Interviewer: The target is the putative HTH-type transcriptional regulator YbaQ: MLMHNPPHPGEVLRELCLEPLGLTVTAAAEALGVSRKTLSAVLNGKAGISPEMAIRLSIAFDTSAESWMNQQSQYELWHAEQHRNELNVKKLVAA

The starting nanobody, numbered sequentially like the target, is: QVQLVESGGGLVQAGGSLRLSCAASGSVSSIILMGWYRQAPGKQRELVATIHSTGETNYADSVKGRFTISRDNAKNTVYLQMNSLKPEDTAVYYCRHPVEELNLLVAYWGQGTQVTVSS

This is the structural model for those sequences.
């Protein structure tokens, strides 16, 4: 089922992972093995979560990588759905 | 759905103690991190304390040395022992636990329990 107005995965990461553990962006980036610029882009909603980043997050925070990919997909689908009527798609119905 | 119920709030004089608890119930696959937040009137909600499934804790600077978080995994319950309470600790206290539900990382807020510390 499509979530209504889901947060960007970066917001989830900030609020549910970094802040509760008291982690700075610098410390989290070092633990994830990525640059601070890369992590900051995700946290600020400038970049999505790649499959590699999802795996890094799953190792660091003991979550599933699938949860991060699903969060990304829910965010993108919801925003695309807001423009559903602009897609000009014809229904392909066999009957 | 996960339901969170806070209890243990009340009115206490400065220097006193309270123990909050938060029980999680419902359909939940795992609870890796359990946390307490608070919101004073006219202020934004702030983190108070968290405890990870490994036992690692994190505290806001304003409560370090006075508050102790603990958890009972068998009961899916988190506790907050609040000692040496100050009037500035007055707030509604909420629990919030990130959980994986239907392959998503989500978090629910409890209903909140009022803590009032009089001078």

Designer: All structures and binding effects here are computed predictions, not experimental measurements.

Interviewer: The first candidate combines N58V, E100T and L104T. How does it fare?

Designer: It is predicted to be severely damaging. Originally, binder N58 hydrogen-bonds to the backbone of target P20, E100 to target S64 and S67, and L104 rests against target M3, N70, Q71 and Q74. The candidate has no reliable pose, so no single swap can be blamed.

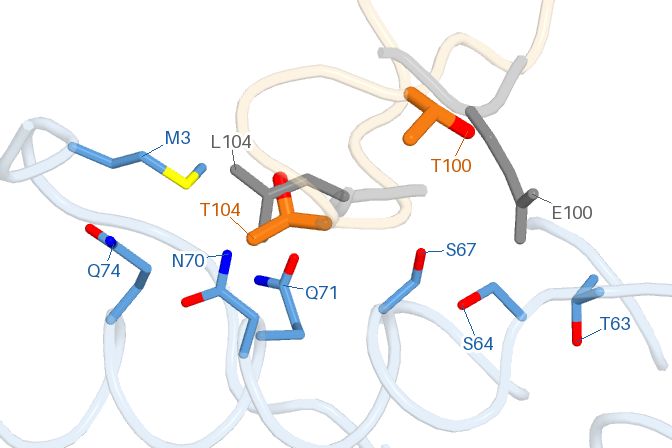
L104T and E100T near target M3, S64, S67 and N70, with old side chains gray, new ones orange and target residues blue. In every panel, a dashed line is a polar contact in that particular model; a bond that most other predictions lack is treated as absent in the text.

Interviewer: What about T50S, L104W and L105I?

Designer: Together they are predicted to be tolerated. In CDR2, serine keeps threonine's hydrogen bond to the target's P20 backbone. In CDR3, W104 covers the same target residues as leucine, while I105 leaves target L16 but stays against V12, T63 and W68. New backbone hydrogen bonds bring no net gain, so the starting design remains the current lead.

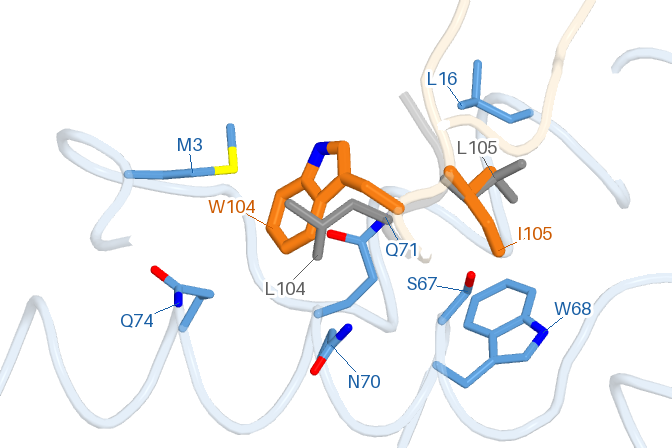
L105I and L104W with target M3, L16, W68 and Q71.

Interviewer: And H52G, E56Y and N103H?

Designer: This candidate comes out ahead in the prediction and becomes the current lead. CDR2 position 56 had no steady contact, but tyrosine lies against target L21 and hydrogen-bonds to its backbone. Position 52 makes no lasting contact either way. H103 keeps its backbone bond to target N70 but leaves E66, and binder R96 loses its salt bridge to target E15. The tyrosine may help, though the swaps share the credit.

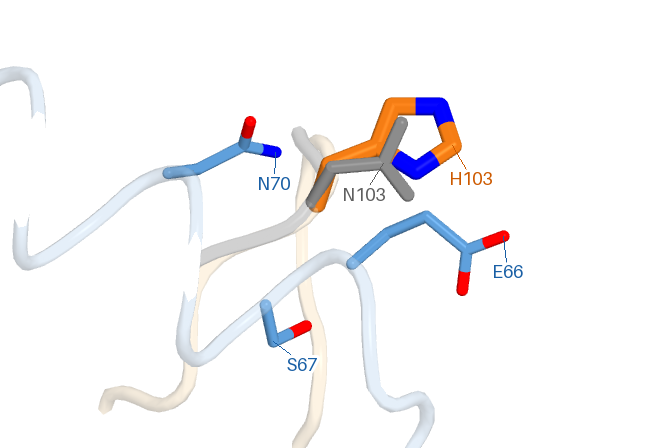
N103H beside target E66, S67 and N70.

Interviewer: What does P98T do on that background?

Designer: It is expected to enhance affinity greatly, and it is carried forward. This CDR3 proline rested against target L16, whereas threonine hydrogen-bonds to that residue's backbone. Proline has no hydrogen to donate, which may explain the gain. Binder S53 also gains a hydrogen bond to target D62, and L104 a backbone bond to target S67, although binder L105 and A107 leave L16.

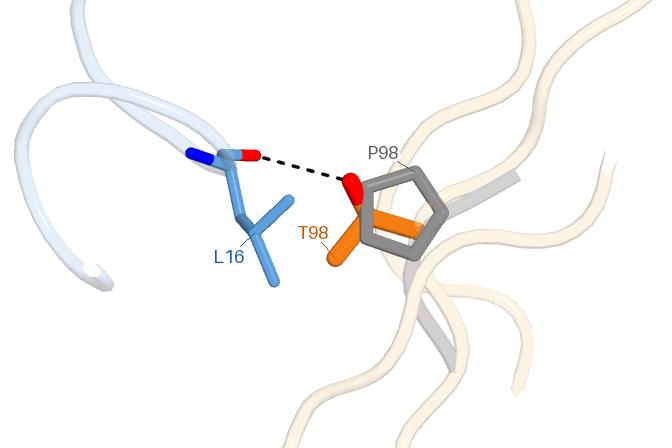
P98T next to target L16.

Interviewer: How do S53I, L104F and L105F compare?

Designer: The predicted effect is strongly negative. Isoleucine cannot make binder S53's hydrogen bond to target D62. F104 loses target M3 and reaches Q74, while F105 adds target L16 and S67. The lost bond or the added bulk could be responsible, but this candidate cannot separate them.

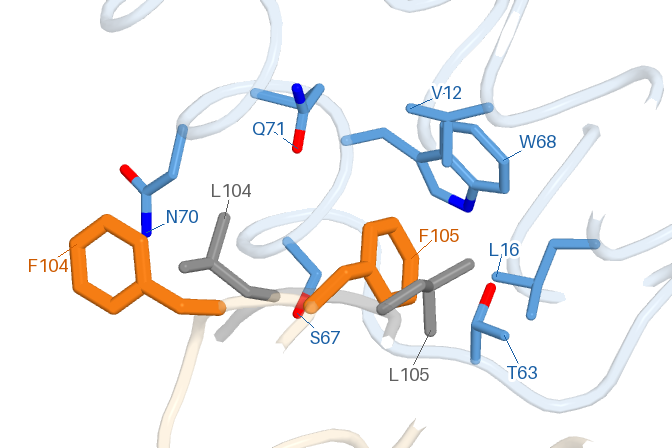
L105F and L104F among target V12, L16, W68 and N70.

Interviewer: What happens with V106G?

Designer: Predicted affinity hardly moves, and valine stays. Either residue at this CDR3 position only grazes target L16, so the side chain seems to contribute little.

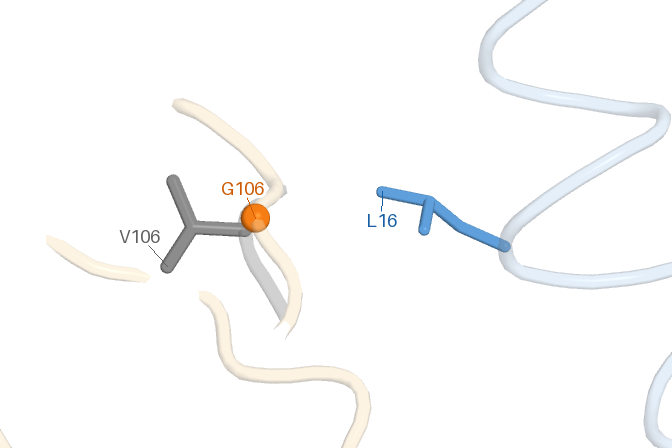
V106G near target L16.

Interviewer: And E100N?

Designer: It is expected to reduce affinity sharply. The binder's glutamate lies along target T63, S64 and S67, hydrogen-bonding to both serines and the S64 backbone. Shorter, neutral asparagine keeps only a bond to S67, and binder H103 and L104 lose their backbone bonds to that serine. Glutamate's reach and charge probably anchor this stretch of CDR3 at the start of a target helix.

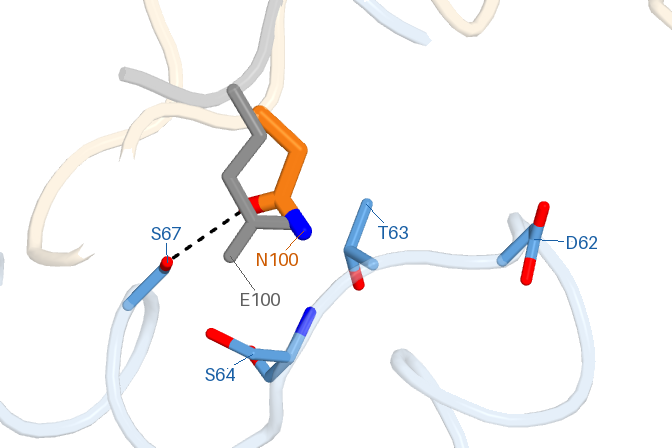
E100N with target T63, S64 and S67.

Interviewer: Does L104I change anything?

Designer: The prediction is essentially level, so leucine stays. Isoleucine gives up target N70 but keeps M3 and the backbone bond to S67. The exact shape of this hydrophobic side chain appears to matter little.

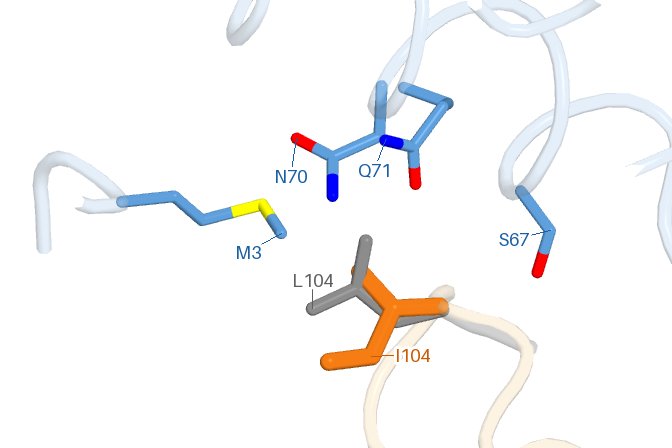
L104I beside target M3, S67 and N70.

Interviewer: What about N58S?

Designer: It is predicted to be tolerated, without displacing the current lead. Binder N58 hydrogen-bonds to the target's P20 backbone, and serine bonds to the L21 backbone instead, still touching that leucine. Either small polar residue seems able to find a partner here.

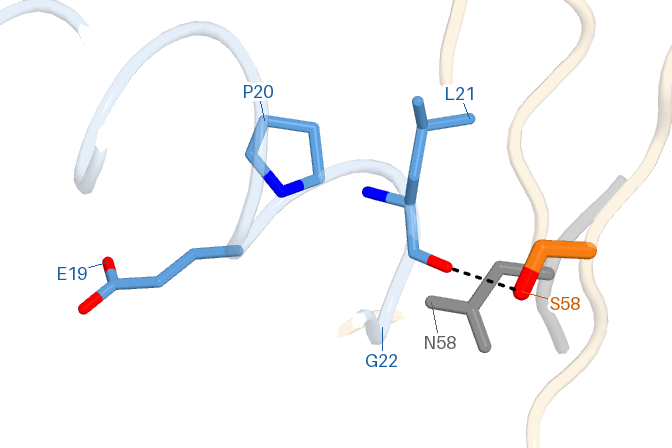
N58S near target P20 and L21.

Interviewer: How does the reversal H103N fare?

Designer: The predicted effect is neutral, and histidine stays. Asparagine retains the backbone bond to target N70 while losing the one to S67 and the contact with E66. This suggests histidine was not the main source of the earlier joint gain.

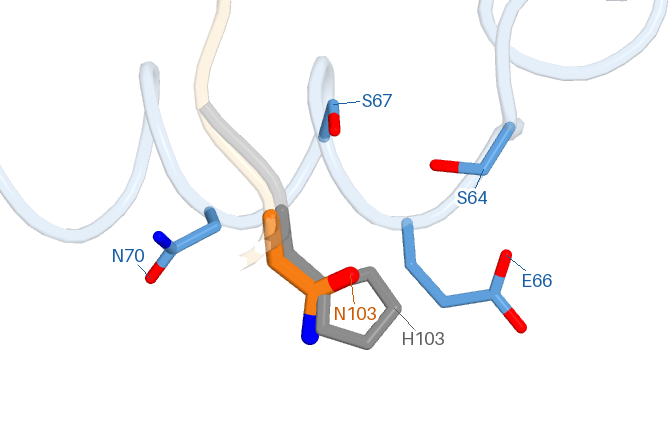
H103N with target E66, S67 and N70.

Interviewer: And R96T?

Designer: It comes out behind in the prediction. In the current lead, this CDR3 arginine only brushes target E15, L16 and P20. Threonine has no steady contact, and binder T98 loses its bond to the L16 backbone. Arginine may therefore support the loop's position, or complement the charge of E15.

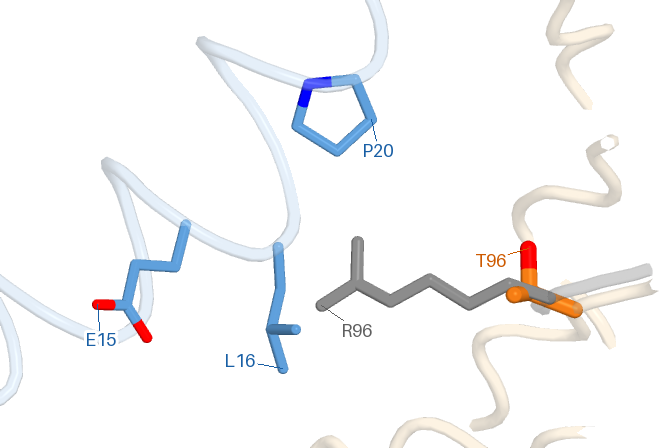
R96T near target E15, L16 and P20.

Interviewer: What is the result of L33D?

Designer: The swap is predicted to be highly damaging. This CDR1 leucine sits against target P20 and L21, whereas aspartate scarcely reaches L16 and P20. Binder T98 also loses its bond to target L16, and E100 its contact with target T63. A charged group probably suits this hydrophobic patch poorly.

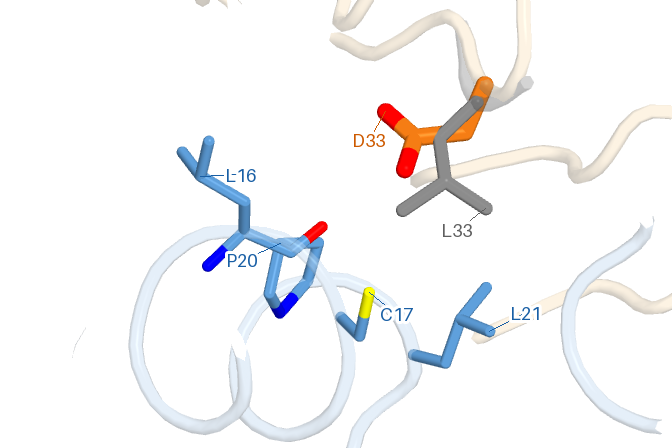
L33D beside target L16, P20 and L21.

Interviewer: What about Y56L?

Designer: Affinity is expected to stay about the same, and tyrosine is retained. It lies against target L21 and L23, while leucine only skims L21. The ring's extra contact seems dispensable, which cautions against crediting it with the earlier gain.

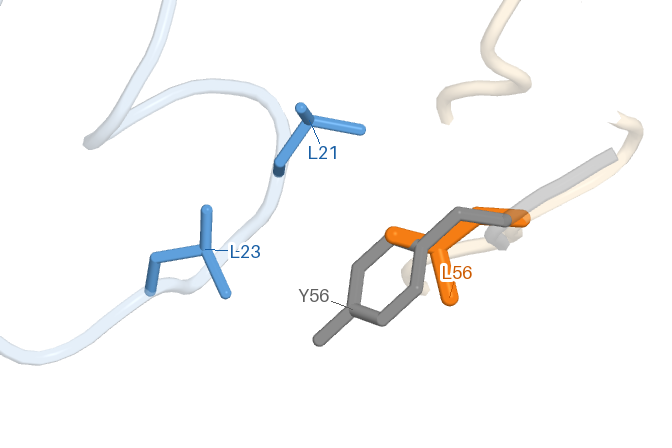
Y56L with target L21 and L23.

Interviewer: How do G52R, Y56P and R96H do together?

Designer: They come out far behind in the prediction. Where glycine hardly touched the target, R52 meets L21, hydrogen-bonds to the A60 backbone and forms a salt bridge with D62. However, binder S53 loses its own bond to D62, P56 loses target L21 and L23, and H96 only grazes target L16. The new salt bridge does not rescue the combination, and the blame cannot be assigned.

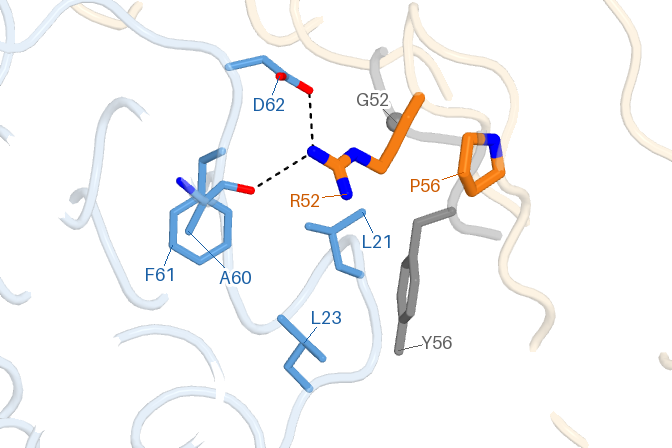
G52R and Y56P near target L21, L23, A60 and D62.

Interviewer: And N58Y, L104T and L105K?

Designer: Their predicted effect is heavily negative. Y58 touches target L21 and G22 but lacks asparagine's bond to the P20 backbone. T104 keeps only target M3. K105 gains a hydrogen bond to target S67, yet places a charge by V12, T63 and W68, where leucine sat. Burying that charge could be costly, though the other swaps may contribute.

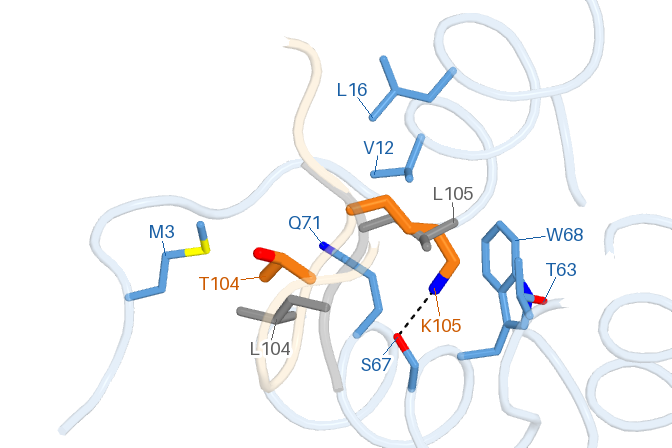
L105K and L104T among target M3, V12, S67 and W68.

Interviewer: What does L33I do?

Designer: It is predicted to be advantageous and becomes the current lead. Isoleucine keeps leucine's contacts with target P20 and L21 and adds C17, while binder T98 settles against target L16. Its earlier branching probably fits this hydrophobic patch more closely.

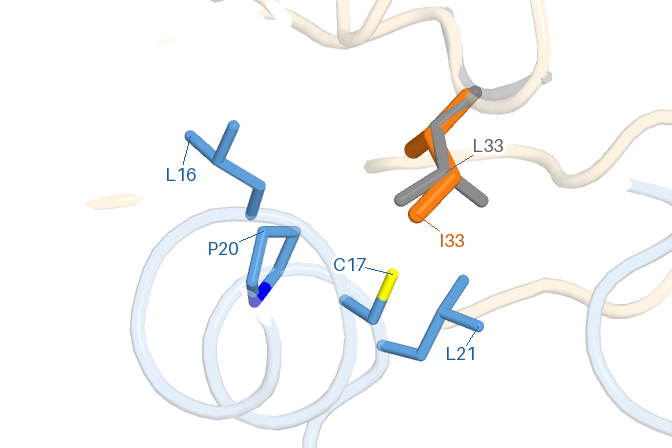
L33I with target L16, C17, P20 and L21.

Interviewer: Which design is best overall?

Designer: The one carrying L33I, H52G, E56Y, P98T and N103H. It comes out far ahead of the start in the prediction, with a confidently modelled interface: QVQLVESGGGLVQAGGSLRLSCAASGSVSSIIIMGWYRQAPGKQRELVATIGSTGYTNYADSVKGRFTISRDNAKNTVYLQMNSLKPEDTAVYYCRHTVEELHLLVAYWGQGTQVTVSS

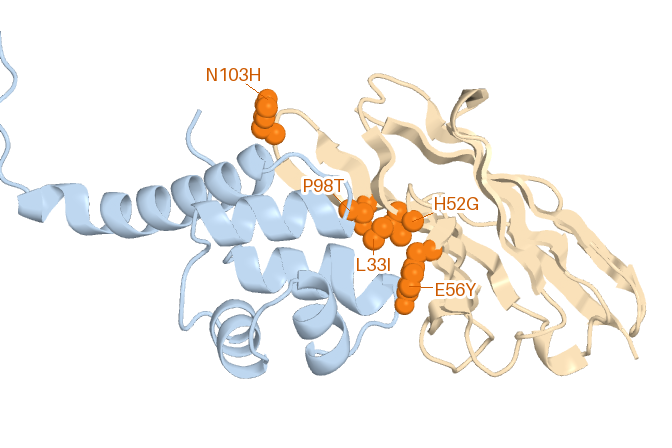
The final complex, with the target pale blue, the binder pale orange and side chains that differ from the start as orange spheres.

Interviewer: So what does this target want from a binder?

Designer: The predictions favor a branched hydrophobic residue at binder position 33, preferably isoleucine, against target C17, P20 and L21. They favor threonine at 98, bonding to the target's L16 backbone, glutamate at 100, engaging target S64 and S67, and keeping arginine at 96.

With less certainty, they favor small polar residues at binder positions 50 and 58 for the target backbone around P20, serine at 53 for target D62, and an aliphatic residue at 105 against target V12, T63 and W68. Binder positions 56, 103 and 106 allow some variation, as does 104 among the hydrophobic residues leucine, isoleucine and tryptophan.

They argue against aspartate at 33, asparagine at 100 and a return to proline at 98. Lysine at 105 and combinations that sacrifice the hydrogen bonds at 53 or 58 also look risky, even when they add contacts elsewhere.